Editing a minibinder against a blue copper domain protein

The target is a blue (type 1) copper domain-containing protein from Bacteroidota, and the sequence used here may cover just one domain of it.

Target sequence: MKKIILLTVLLFLSCSSDSSDDGYGQYDNGDSYNNSSDSGYPVSVSPNGMSDYMLSGKDRNGNISGNDPQIEFKVGDKISFTVSSSGHPFYLKTKASVGTADIIMGISNNGTSSGKISWTPTQAGTFYYQCSLHADMSGMIVITD

Starting minibinder, 63 residues: QYYARIYAFLERLKRRGRMTRSEEQRIAYYFRKWGKKNPRIREIIEQLAERNPRLRRLYEAAQ

This is the structural model for those sequences.
């Protein structure tokens, strides 16, 4: 029972292999494993009226909670937003403004009010989650290398 | 506590005396979102706006 723990550690990361053969060093038996079961960052999103998004989940600093929190990740982190905010389209954007300009391109379901948005940032920078209809419903997303 | 990270960011920019366009956007967001609710954020941004006309304009419009 006690001796098995060491086998689960090595697969926690480094499954970003595209065509990569750099899977070396992440495991001890030469096989590549999918460790995506809990390797991502789940973030639940719900509305607080027309004033805020309430988020809960995890980022690089630990647990996320509360109204319009600043959330922080690194390039390559797999972020999953589960959105339950009927009437409040949830956009990932490069600016914190109403409307649908400046959305981050290439993200499926970006702007959903009910559903899942999966995002793996490829560039460091400052981004935002923003309701297209209500200016106060927004928060900052900081992505670092 | 994300406020602490915001303070650290703003104080670094104040000491540096220069900021990028993306940093200006980030500060404009902090001012709009937190400036009325957090006096420390407001005060640091006020000091930055003394040397940056775009930030000063945004700050004055929100007064």

The site on the target combines strand residues (D52, E72, T126, Y128, S138, G139, M140, V142) with loop residues (N61, N67, D68, P69, Q70, A96, D136). The binder faces it with helices 1 and 2. Every structure described here is a prediction, and every effect on binding is computed from those models rather than measured. Each round edits the parent, meaning the best design so far, and is compared with it.

1. Binder R5, on helix 1, rests against target N61 and E72 and forms a salt bridge with E72. What does R5F do? Result: It is predicted to weaken binding. The model cannot place the variant reliably, so its contacts are unknown, but a neutral ring cannot pair with a carboxylate, which may be the cost.

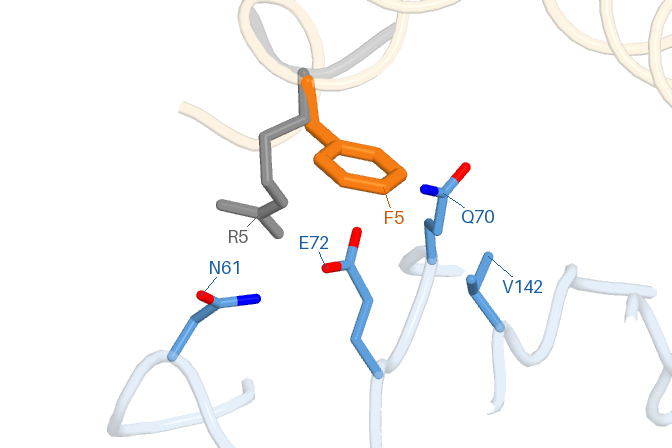
R5F near target N61, Q70, E72 and V142, with the old side chain gray, the new one orange and target residues blue. In every panel, a dashed line is a polar contact in that particular model; some don't hold up in repeat predictions, and the text doesn't count them.

2. Can leucine, smaller and aliphatic, take the arginine's place beside target N61 and E72 in R5L? Result: The calculation disfavors it, and the binding mode is uncertain. Two differently shaped hydrophobic groups fare alike, suggesting that the missing charge matters.

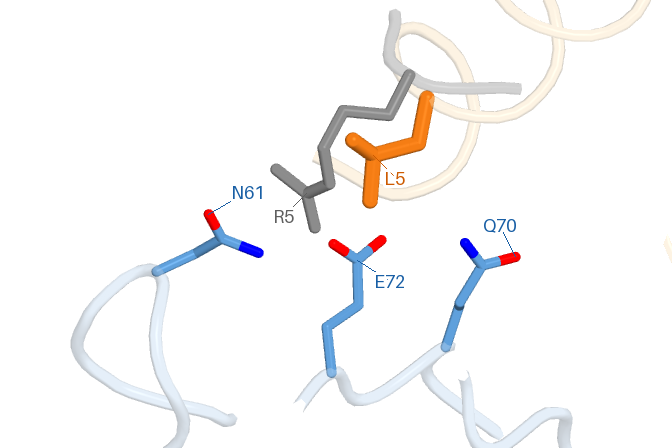
R5L beside target N61, Q70 and E72.

3. On binder helix 2, Y29 lies against target A96, Y128, S138, G139 and M140 and hydrogen-bonds to the S138 backbone. Binder K33 forms salt bridges with target D52 and D68 and a hydrogen bond to the D136 backbone. What follows from Y29F with K33R? Result: The pair is predicted to bind far more weakly, with no dependable placement. Both edits are chemically conservative, and this round alone cannot divide the blame.

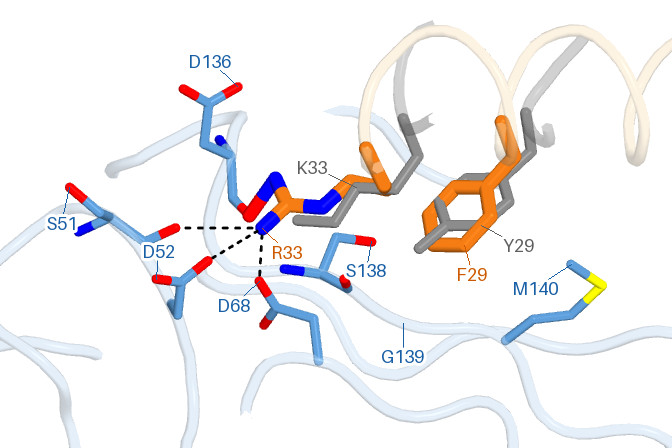
Y29F and K33R with target residues including D52, D68, D136, S138 and M140.

4. R5Y replaces the binder's partner for target E72, while W34L replaces a helix 2 tryptophan that only grazes target N67 and D68. How do they fare together? Result: The variant is expected to be a much weaker binder, and its position is unresolved. The lost charge, the lost tryptophan bulk or both could be responsible.

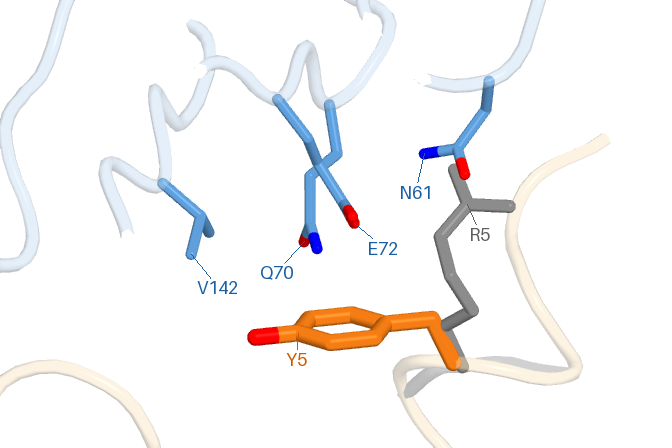
R5Y near target N61, Q70, E72 and V142.

5. What if Y29D puts a short acid where the binder's ring covers target A96, Y128 and S138 through M140? Result: It is strongly disfavored by the calculation. No trustworthy complex emerges. Aspartate probably covers too little of this largely nonpolar patch, and burying its charge would be costly.

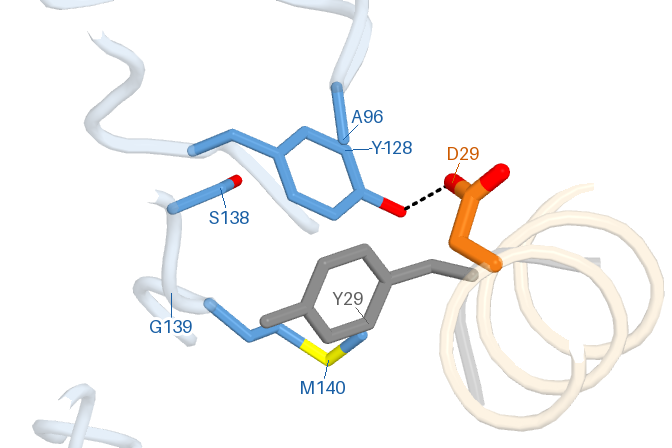
Y29D with target A96, Y128, S138, G139 and M140.

6. Binder R26, on helix 2, leans on target T126 and M140 without a salt bridge. Does a ring suit that spot in R26Y? Result: The edit is predicted to weaken binding greatly, leaving the docking in doubt. A rigid ring may fit poorly where a flexible chain can bend along the surface.

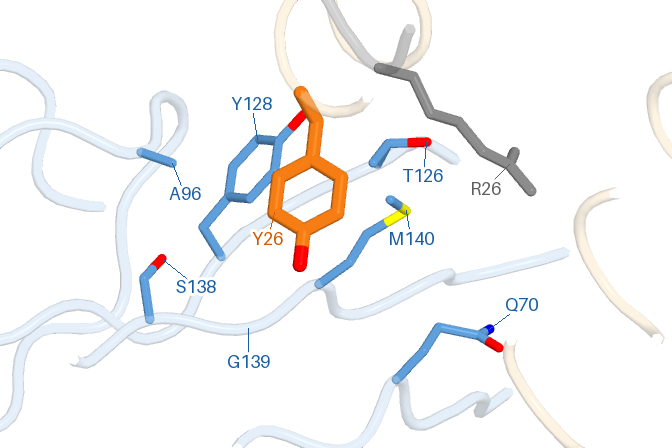
R26Y with target residues including T126, Y128 and M140.

7. The parent is still the starting design. What does Y29F do alone, removing the hydroxyl from the residue that hydrogen-bonds to the target's S138 backbone? Result: It is predicted to bind far more tightly and becomes the parent. The binder shifts, and F29 touches target A96, Y128, S138, G139 and M140 without that hydrogen bond. The plain ring may settle better with no hydroxyl to accommodate. This also points to K33R as the damaging edit in round 3, at least alongside F29.

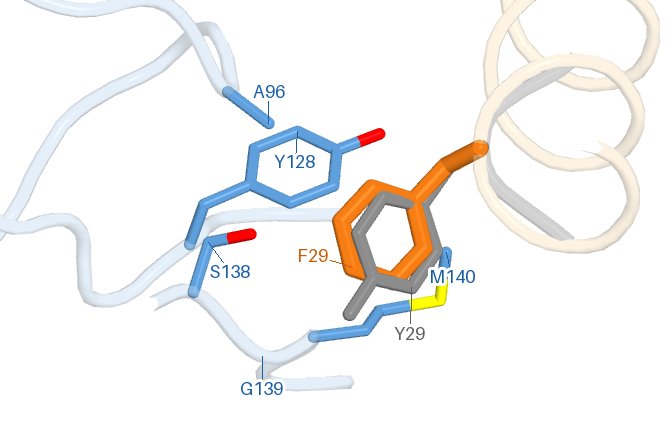
Y29F against target A96, Y128, S138, G139 and M140.

8. In this parent, binder K33 pairs with target D68 and hydrogen-bonds to the backbones of D136 and S138. What happens with K33V? Result: Binding is predicted to be much worse, and the model finds no convincing arrangement. Valine has neither the reach nor the charged amine for those interactions, which likely explains the loss.

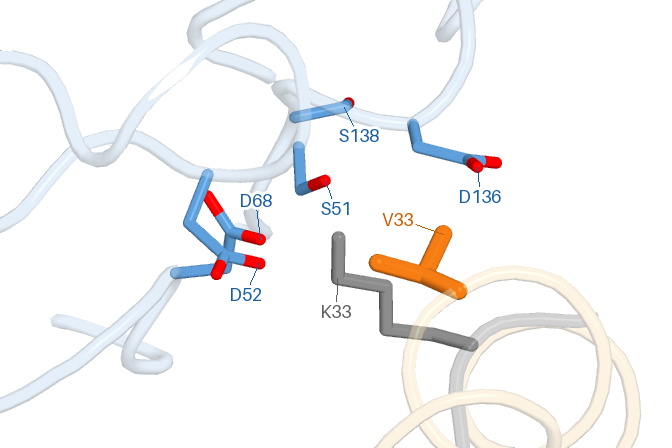
K33V with target S51, D52, D68, D136 and S138.

9. Binder Y2 sits against target P69 and Q70, while binder Y30 hydrogen-bonds to Q70 and touches M140. What comes of removing both hydroxyls with Y2F and Y30F? Result: The calculation strongly disfavors the pair and cannot settle its placement. Losing the bond to Q70 is a plausible cause, though neither edit is tested alone.

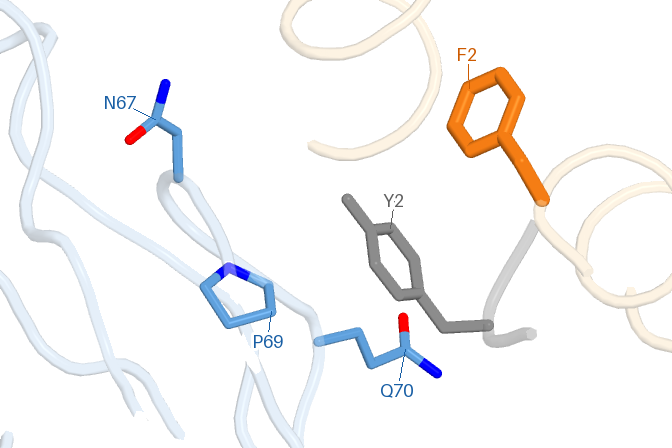
Y2F beside target N67, P69 and Q70.

10. Binder F29 covers the target patch around Y128 and M140. Can a flexible hydrophobic chain do that job in F29M? Result: This is expected to be a far weaker binder, with no reliable geometry. Hydrophobicity alone seems insufficient, and a flat ring may better match the surface over target G139, which has no side chain.

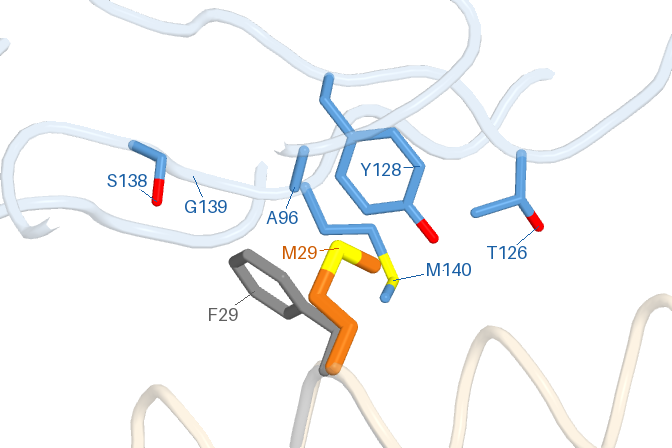
F29M with target residues including A96, Y128, G139 and M140.

11. Binder Y3, on helix 1, makes no lasting contact with the target. Does Y3F matter? Result: It is predicted to strengthen binding and joins Y29F in the parent. F3 also stays off the target, but binder I6 now meets target Q70. A small adjustment of helix 1 could account for this indirect gain.

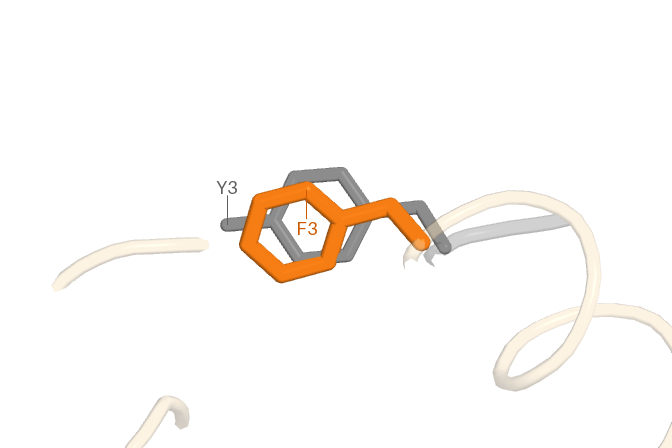
Y3F, with no target residue near enough to be drawn.

12. Binder Y30 contacts target Q70 and M140, and binder R32 hydrogen-bonds to the backbone of target A96. How do Y30V and R32I perform together? Result: They are predicted to bind much more weakly, in an undetermined orientation. Neither new side chain can form hydrogen bonds, and both are beta-branched, which tends to suit helices poorly. Either edit could be at fault.

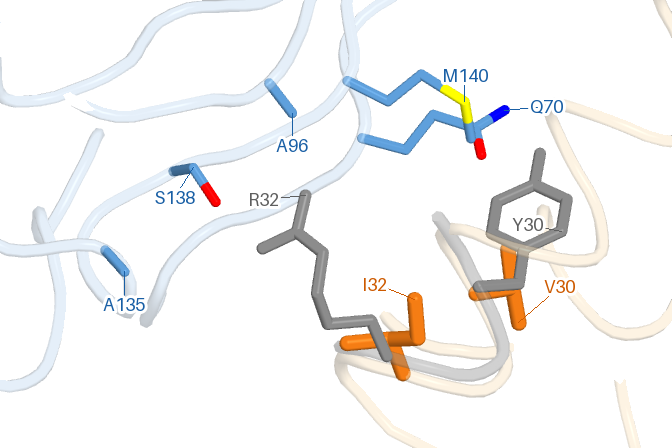
Y30V and R32I with target Q70, A96, A135, S138 and M140.

13. Binder K33 now reaches both target D52 and D68, along with the D136 and S138 backbones. Can another hydrogen-bond donor serve, as in K33Y? Result: The edit is heavily disfavored, and its contacts cannot be assigned. Taken with valine and arginine, this suggests that the acidic site prefers a compact positive group on a slender chain.

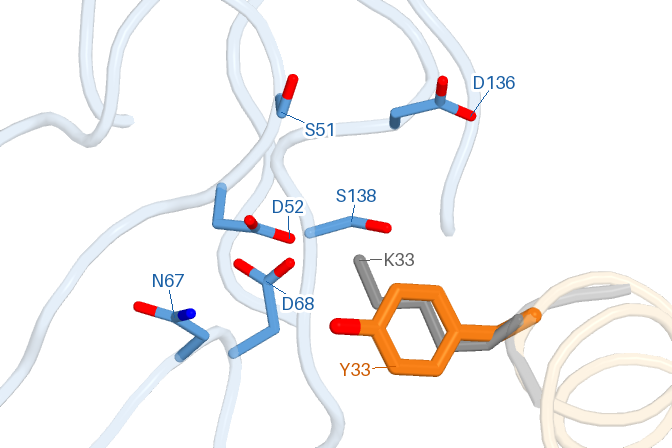
K33Y with target residues including D52, D68, D136 and S138.

14. Y2T shrinks the binder residue lying on target P69 and Q70, and W34R puts a positive charge where tryptophan brushes target N67 and D68. What is the net effect? Result: The pair is predicted to weaken binding sharply, with no credible docking. Rings often stack well on proline, so losing Y2 may hurt, but W34R could also contribute.

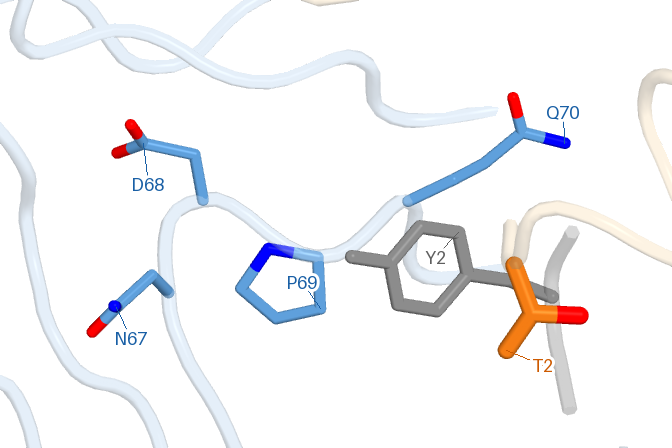
Y2T near target N67, D68, P69 and Q70.

15. On binder helix 2, Q25 only skims target Y128, and F31 has no persistent target contact. What do Q25E and F31L bring? Result: The variant is predicted to bind better, and both edits pass into the parent. E25 remains marginal to Y128 and L31 stays clear of the target, so the contacts neither explain the gain nor credit either edit.

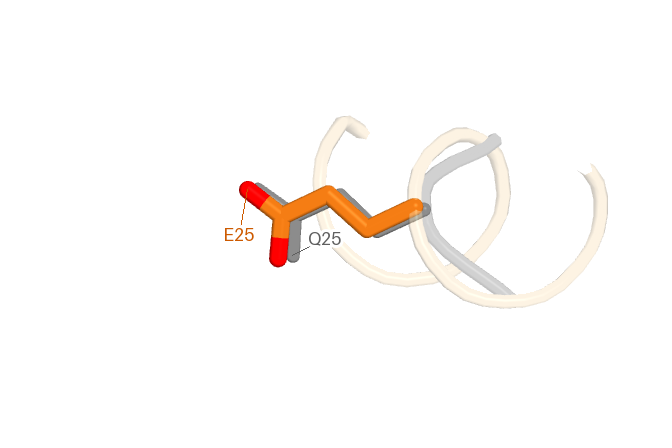
Q25E, with no target residue within drawing distance.

16. Binder R5 still touches target N61 and pairs with E72. What does R5Y do without an accompanying edit? Result: It is predicted to bind more weakly. Y5 keeps the contact with N61 but loses E72, supporting the inference that the salt bridge is what makes arginine valuable here.

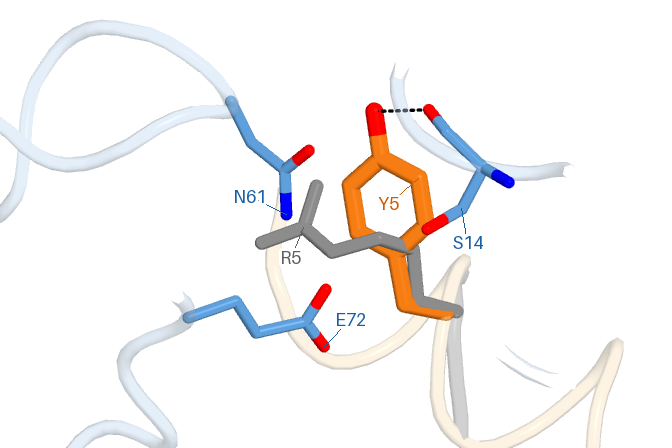
R5Y with target S14, N61 and E72.

17. Histidine is polar and can carry a charge. Can R5H stand in for arginine at target N61 and E72? Result: It is expected to be a much weaker binder. H5 touches only N61, and binder Y2 and I6 both lose contact with target Q70. Short and mostly neutral, histidine probably cannot hold E72, and the neighboring part of helix 1 seems to loosen.

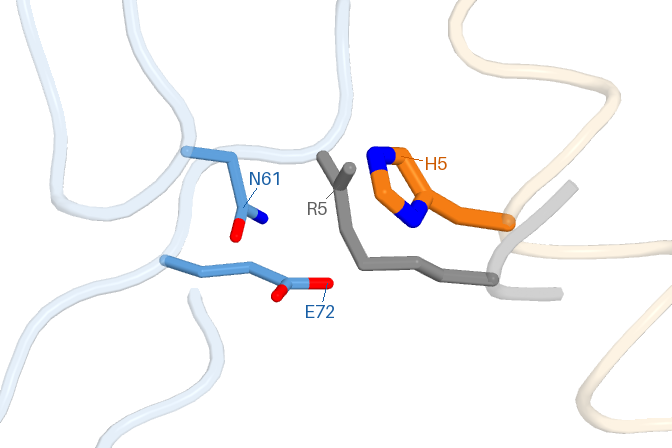
R5H beside target N61 and E72.

18. Binder R32 donates a hydrogen bond to the backbone of target A96. What happens when R32E reverses its charge? Result: Predicted binding is about unchanged, and the parent is retained. E32 has no consistent target contact, so that bond appears dispensable. This makes Y30V the likelier culprit in round 12, although isoleucine at position 32 is never tested alone.

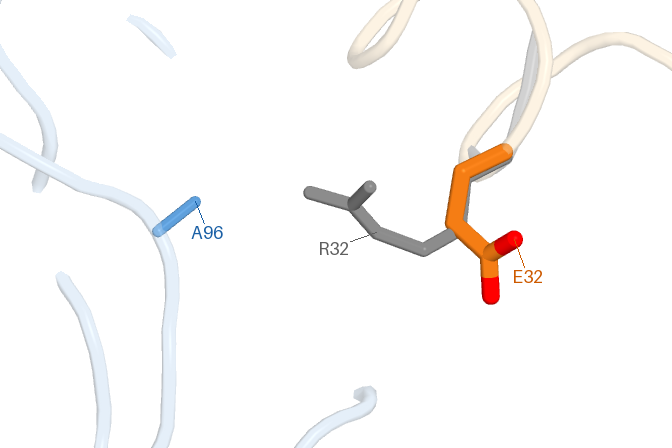
R32E near target A96.

The best design is the parent from round 15, carrying Y3F, Q25E, Y29F and F31L. It is predicted to bind far more tightly than the starting design, and its interface is modelled with confidence.

Final sequence: QYFARIYAFLERLKRRGRMTRSEEERIAFYLRKWGKKNPRIREIIEQLAERNPRLRRLYEAAQ

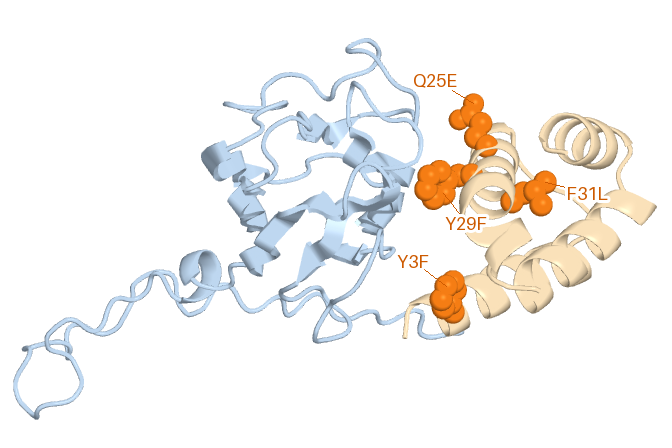
The whole final complex, with the target pale blue, the binder pale orange and side chains that differ from the start as orange spheres.

What, then, does this target want from a binder? On helix 2, the predictions favor phenylalanine at position 29, lying across target A96, Y128, S138, G139 and M140. Tyrosine, methionine and aspartate all fare much worse. They also favor lysine at 33, whose amine meets target D68 and the D136 and S138 backbones, and arginine over tyrosine at 26, beside target M140. On helix 1, they favor arginine at 5, paired with target E72, over every replacement tried.

Binder Y2, against target P69 and Q70, and binder Y30, hydrogen-bonded to Q70, look worth keeping, though that evidence comes only from paired edits. Position 32 tolerates a charge reversal, and edits at or beyond the rim of the interface can improve predicted binding. The calculations argue against removing the positive charges at 5 and 33, giving up the ring at 29, or assuming that a similar side chain, such as arginine for lysine at 33, will do the same job.